Side-chain swaps in a minibinder against a double-headed protease inhibitor

A phenylalanine in a target loop marks this site, next to a helical patch of methionines and leucine, with arginines nearby. The target is the double-headed protease inhibitor of the carnivoran submandibular gland, and the binder has 92 residues. All structures and binding outcomes here are computed, and none has been measured.

Target sequence: APPPVGDQAGGRKVDCFKYNTKGSAFACTRHERPVCGTDHRTYSNECMFCMLTQNKGFGVRILQDNECDIECTQYSDMCTMEYLPLCGSDGKNYSNKCLFCNAVMGSRGALFLAKHGQCQSP

Starting binder: GLSEEEKAAYQSEINKDLVMQVFVKYLPEEDEVPDEKEIKKIVKKTAKELKERGKNVKSKQVREVKEKYGEFFKEYQLEILDELEEELKKLE

Structure prediction before any mutation:
């Protein structure tokens, strides 16, 4: 079950030291084992997640051990009025993916998906 | 909303991450050093996938990847990135 709204418990923290081999930042294999970061971007595998996220200045966690359900790769100037709500980690309802992803991109890592659908807490 | 500059910066970061992931995908296994013909094949495959998957990936992102990660690349890997940068410039 997803964590309660307003709780920062979404996703898992990764021990990236296991991928830090001596003298090489590129010990990553090419295996496709996709993971979704709390930045709502899909990474080819956990090693690539570690390499690409360790210097972003905010703590990115693994939201799920698959490709993202909600992938945020582009800011949209004009979102449609589609109603398929998402609950953000900030406890707010977002009317659809487009509005949610715009907010994610503006949040600098502070916002990720808490659950599909409307939030249940106050 | 985000400014045009903020939107471009986010897209640039996504594109750089994609450059890295696709670049690593097509590298030879372990310590094999590719010859000139194989380097050209790697560059073409990499550029093609970046064009298909990316949102306007530019040679600028390849240059920035070299600047950020270049000290960790082997010489032939830098050669691949140099040729990739040139290949993307032809498309711009």
């Amino acid at each position: 079950a997803p964590p309660p709204v307003g709780d920062q418990a979404g996703g898992r923290k990764v021990d990236c030291f296991k991928y830090n081999t001596k003298g090489s930042a590129f010990a990553c294999t090419r295996h496709e084992r996709p993971v979704c970061g709390t930045d709502h971007r899909t990474y080819s595998n956990e090693c690539m997640f570690c390499m690409l996220t360790q210097n972003k200045g905010f703590g990115v966690r693994i939201l799920q051990d698959n490709e993202c359900d909600i992938e945020c790769t582009q800011y949209s100037d004009m979102c449609t009025m589609e109603y398929l709500p998402l609950c953000g980690s900030d406890g707010k309802n977002y009317s659809n993916k487009c509005l949610f992803c715009n907010a994610v991109m503006g949040s600098r890592g502070a916002l990720f998906l808490a659950k599909h659908g409307q939030c249940q807490s106050p | 909303g985000l400014s045009e500059e903020e939107k471009a910066a986010y897209q640039s970061e996504i594109n750089k991450d994609l450059v890295m992931q696709v670049f690593v995908k097509y590298l030879p296994e372990e310590d094999e050093v590719p010859d000139e013909k194989e380097i050209k094949k790697i560059v073409k495959k990499t550029a093609k996938e970046l064009k298909e998957r990316g949102k306007n990936v530019k040679s600028k992102q390849v240059r920035e990847v070299k600047e950020k990660y270049g000290e960790f690349f082997k010489e032939y890997q830098l050669e691949i990135l140099d040729e990739l940068e040139e290949e993307l410039k032809k498309l711009e």

In the starting model, binder helix 1 runs across the site. Its M20, Q21 and V24 cover the target's M48, M51 and L52, while its D17 forms salt bridges with the target's R41 and K56. Binder Y69, F72 and F73 gather around the loop phenylalanine, target F26. Every swap below is in the binder, and each variant is compared with the parent sequence, the best design up to that point.

1. Y10→F, M20→L and Q21→E, all in helix 1, are together predicted to be deleterious. Binder F10 keeps target M105 and adds G106, but L20 loses the methionine's contact with target F26. Binder Q21 hydrogen-bonded to the side chain and backbone of target S44, whereas E21 here only grazes target M48. The center of the interface seems to loosen, though no single swap can be blamed. The parent stays.

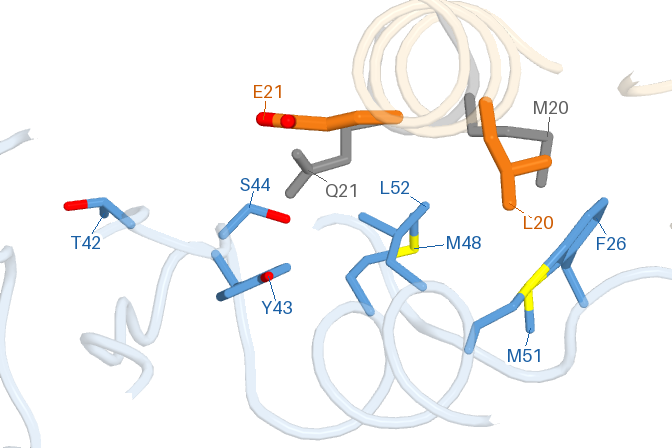
M20→L and Q21→E near target F26, S44, M48, M51 and L52, with old side chains gray, new ones orange and target residues blue. In every panel, a dashed line is a polar contact in that particular model; some don't hold up in repeat predictions, and the text doesn't count them.

2. With K25→R, L27→W and Y69→V, the variant is expected to be a weaker binder and is dropped. Binder R25 trades a backbone hydrogen bond to target R30 for a salt bridge with target E32, while W27 keeps the loop's own backbone bond to R30. In helix 3, the small V69 makes no steady contact, and binder F72 also leaves target F26. Uncovering that ring may cost more than the salt bridge returns.

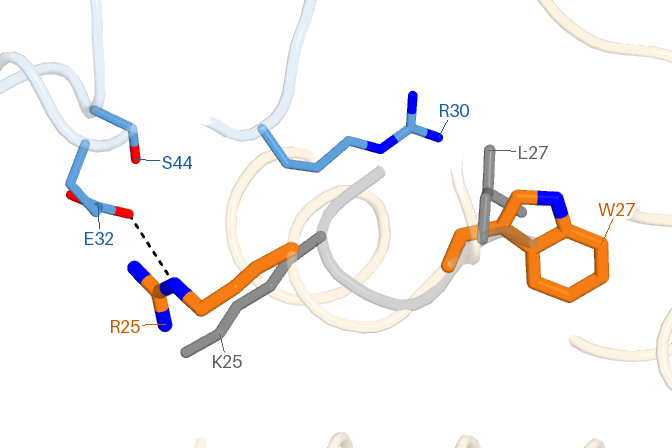
L27→W and K25→R beside target R30, E32 and S44.

3. The pair I14→V and F72→Y is predicted to be beneficial. In helix 1, V14 packs against target R41 and T73 as isoleucine did. In helix 3, Y72 holds target F26 and also reaches M51. Binder M20 gains target M48 as Q21 loses it, and binder Y69 gains target L52. Fuller coverage of the nonpolar patch may explain the result. Both swaps enter the parent sequence.

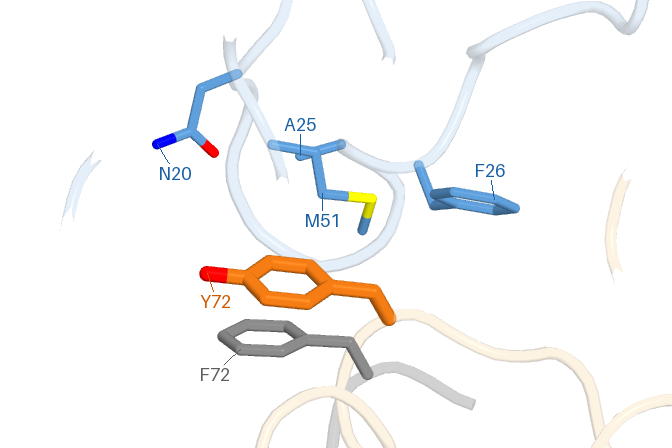
F72→Y near target A25, F26 and M51.

4. Y10→I, L27→Y and E29→Q give what is expected to be a much weaker binder. In this parent, binder Y10 hydrogen-bonds to the backbone of target C72 and packs against T73 and M105; isoleucine retains only M105. Binder Y27 keeps the backbone bond to target R30, but uncharged Q29 cannot keep the salt bridge to it. Binder Q21 also loses a hydrogen bond to target S44. New bonds from binder Q11 to the target backbone apparently fail to compensate, and the parent is retained.

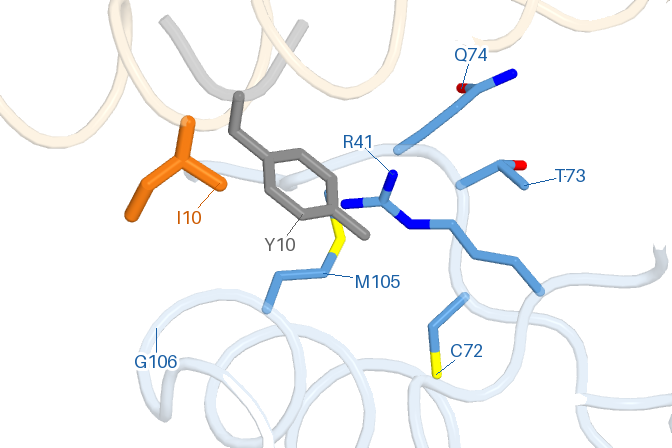
Y10→I among target C72, T73 and M105.

5. Swapping K68→R and Y69→N in helix 3 is predicted to be strongly deleterious. Binder K68 only brushed target N55, but Y69 rested on target M51 and L52, which a short polar asparagine would cover poorly. That is the likelier cause, although the variant has no reliable modelled placement from which to read contacts. It is discarded.

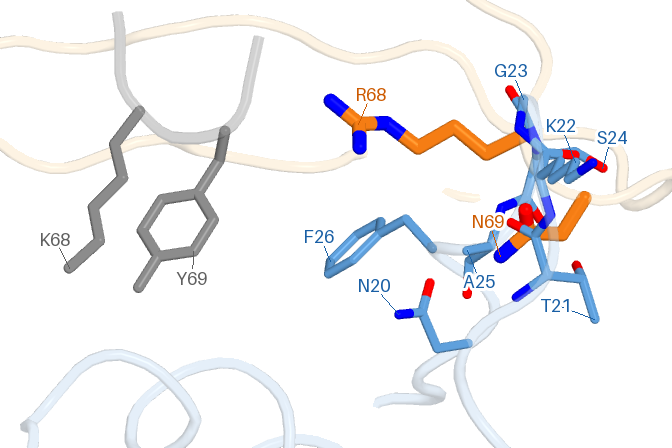
Y69→N and K68→R laid onto the parent's pose, with target N20 through F26.

6. V14→Y, Q21→I and Y69→E are predicted to be strongly deleterious as a set, and no dependable complex emerges. Tyrosine may crowd the spot binder V14 filled against target R41 and T73. Isoleucine has no polar side chain to offer target S44, and glutamate would bring charge to target M51 and L52. Any of these could contribute, and none is kept.

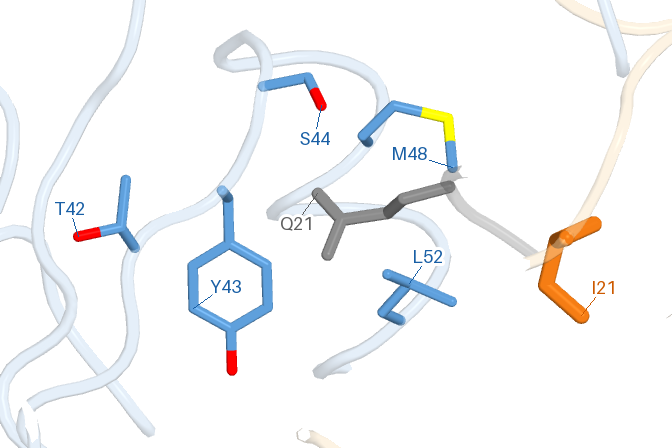
Q21→I laid onto the parent's pose, near target S44, M48 and L52.

7. The variant carrying Y10→R and L27→I is expected to bind more weakly. Binder R10 exchanges the tyrosine's bond to target C72 for bonds to the backbone of target M105 and G106, but it lies against target R108, where like charges may repel. Binder I27 preserves the backbone bond to target R30. Elsewhere, the salt bridge from binder K7 to target D77 disappears, as does binder D17's packing on target L52. The parent stands.

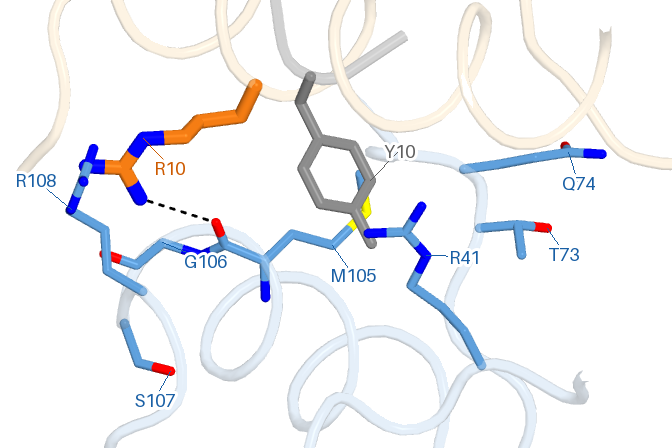
Y10→R beside target M105, G106 and R108.

8. For Y26→F, K55→E and F73→V, the predicted effect is deleterious. Binder Y26 hardly met target R30, and its replacement has no steady partner. In the binder's loops, E55 still touches target Q74 but lacks the lysine's hydrogen bond, and V73 offers target F26 a smaller surface than an aromatic ring did. Either change could matter, and the variant is set aside.

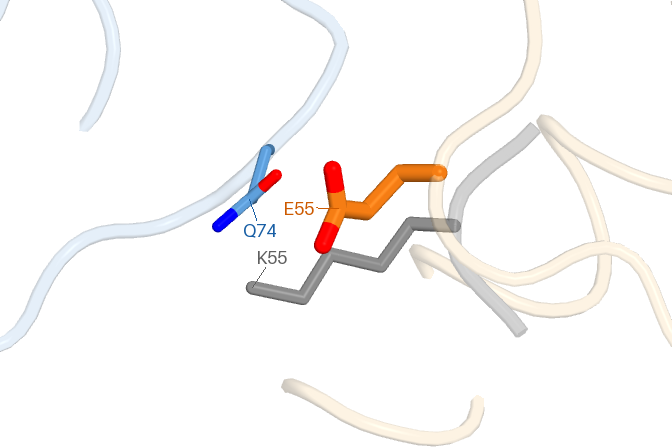
K55→E next to target Q74.

9. Combining K7→V, Q21→E and Y72→I yields what is expected to be a stronger binder. In helix 1, V7 stays on target Y75 and gives up the salt bridge to D77, while binder E4 is no longer close to that like-charged aspartate. Binder E21 bonds to both the side chain and backbone of target S44 and packs on M48 and L52, so its poor contact in variant 1 seems to have depended on context. Binder I72 lets go of target M51 but packs on F26 and forms a backbone-to-backbone hydrogen bond with it, which may steady the target loop. All three swaps join the parent sequence.

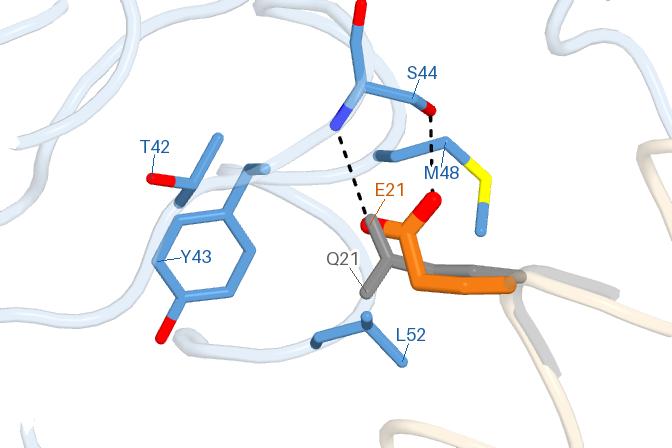
Q21→E with target S44, M48 and L52.

10. L2→I, V24→I and K25→W are predicted to be highly deleterious. Near the binder's N-terminus, I2 keeps target G106 but loses Y75 and M105. Binder I24 moves off target F26 toward A25 and M51, and W25 spreads over target R30, H31, E32 and S44. The binder shifts position, losing I72's backbone bond to target F26 and Y69's contact with target M51. Added bulk in helix 1 may be displacing it, and the parent is unchanged.

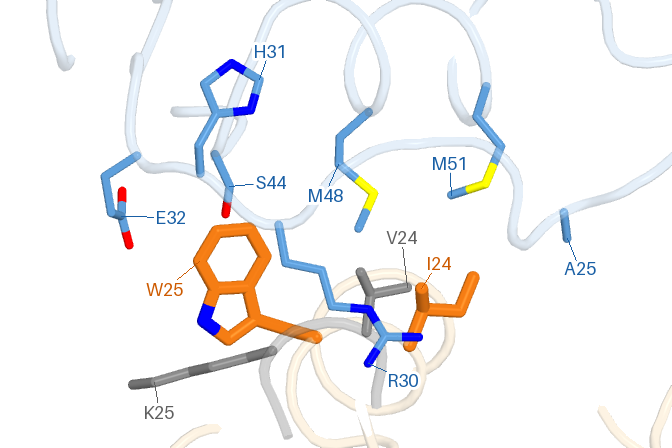
V24→I and K25→W near target A25, R30, H31, E32, S44, M48 and M51.

11. Q11→L, E29→Y and Y69→F make an expected weaker binder, which is not carried forward. Position 11 in helix 1 skims target T73 and Q74 with either side chain. Binder F69 keeps target M51 and adds L52, so the lost hydroxyl brings no obvious packing penalty. The clearest loss is in the binder loop, where Y29 lies against target R30 without the glutamate's salt bridge.

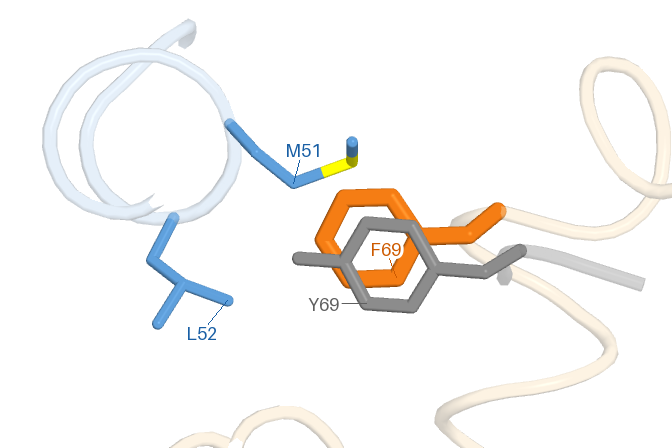
Y69→F against target M51 and L52.

12. Together, E21→Q, K55→D and F73→I are predicted to be deleterious. Binder Q21 makes the same contacts with target S44, M48 and L52 as glutamate, which suggests the cause lies elsewhere. The short D55 loses target Q74. Binder I73 still touches target F26, but neighboring I72 loses its backbone bond to that residue. The parent is kept.

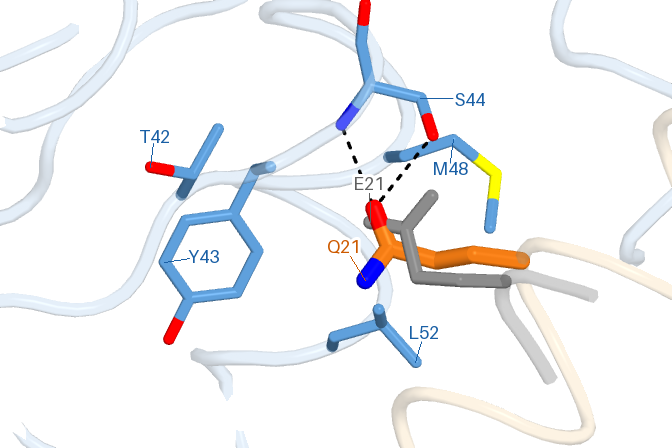
E21→Q beside target S44, M48 and L52.

13. With K68→E and F73→L, binding is expected to weaken. Binder E68 gives up only a glancing contact with target N55. Binder L73 packs on target F26, yet I72's backbone bond vanishes again. An aromatic ring at binder position 73 may help align the two backbones, although this swap is not tested alone. Neither change is adopted.

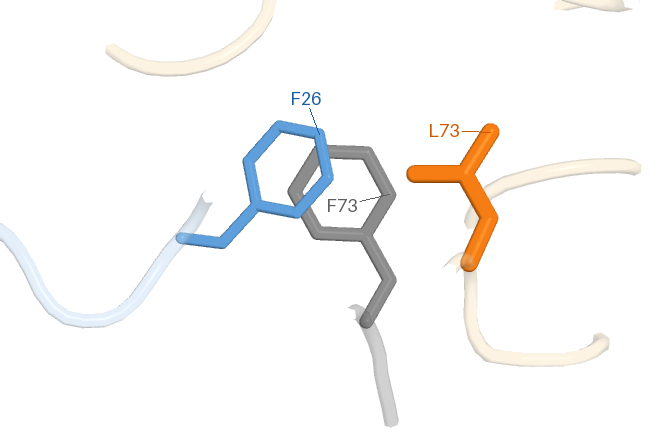
F73→L against target F26.

14. The prediction for K25→W, L27→W and I72→F is strongly deleterious. Binder W25 engages target R30 and E32, while W27 abandons its backbone bond to R30 and packs on target A25 and F26. Binder F72 sits at target K22 and G23, losing both the packing and the bond to F26, and binder V24 leaves F26 too. Three large rings appear to rearrange the fit around this loop. The parent remains in place.

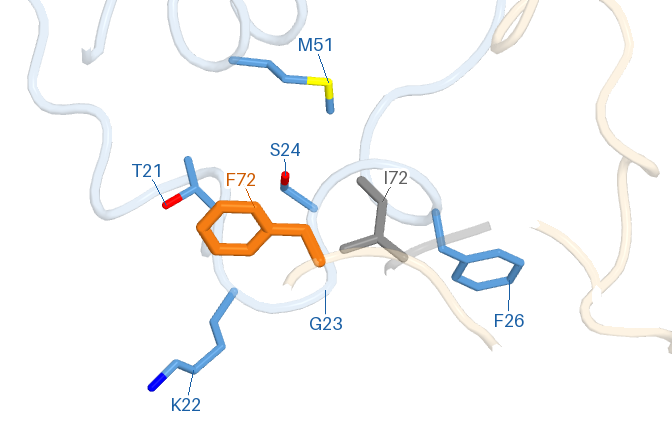
I72→F near target K22, G23, F26 and M51.

15. K25→I, E29→W and Y69→R produce what is expected to be a far weaker binder, with no trustworthy docked arrangement. Binder K25 made little contact, but tryptophan removes the charge that paired with target R30, and arginine puts a charge where Y69 met target M51. Both are plausible causes, and the variant is dropped.

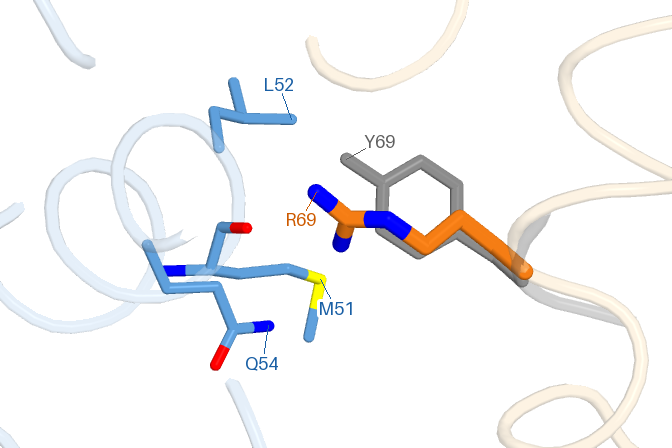
Y69→R laid onto the parent's pose, near target M51, L52 and Q54.

16. E13→Y and V24→N, both in helix 1, are predicted to be deleterious. Binder E13 was at the fringe of target R41, and Y13 instead packs on target K56. Binder N24 keeps target F26 and M48 and adds a hydrogen bond to the backbone of T29. The contacts do not explain the decline, though burying a polar amide among nonpolar groups may be costly. The parent stays.

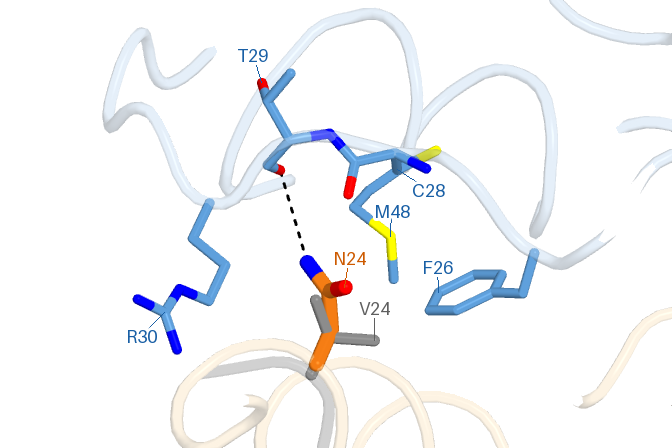
V24→N among target F26, T29 and M48.

The best design overall is variant 9, which differs from the start by K7→V, I14→V, Q21→E and F72→I. Its modelled interface is confident, and it is expected to be a much stronger binder than the starting design.

Final binder: GLSEEEVAAYQSEVNKDLVMEVFVKYLPEEDEVPDEKEIKKIVKKTAKELKERGKNVKSKQVREVKEKYGEIFKEYQLEILDELEEELKKLE

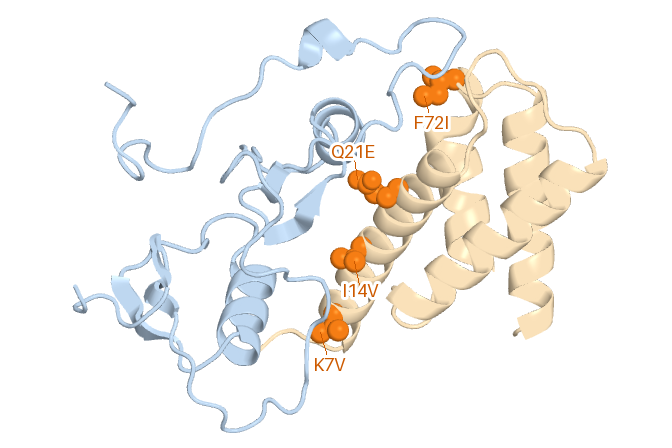
The final complex, with the target pale blue, the binder pale orange and side chains that differ from the start as orange spheres.

Because the swaps came in groups, preferences at single positions are inferences. The predictions favor nonpolar cover for target F26, M48, M51 and L52: on the binder, methionine at 20, valine at 24, tyrosine at 69, phenylalanine at 73 and an isoleucine at 72 whose backbone pairs with F26. Around that core they favor binder D17 facing target R41 and K56, glutamate or glutamine at 21 for target S44, and E29 with the backbone of L27 holding target R30. Binder L2, V7, Y10, V14 and K55 carry the flank formed by target T73, Q74, Y75 and M105. The predictions argue against small polar or charged residues at binder position 69, aliphatic replacements at 73, tryptophan at 25, a positive charge at 10 and loss of the negative charge at 29.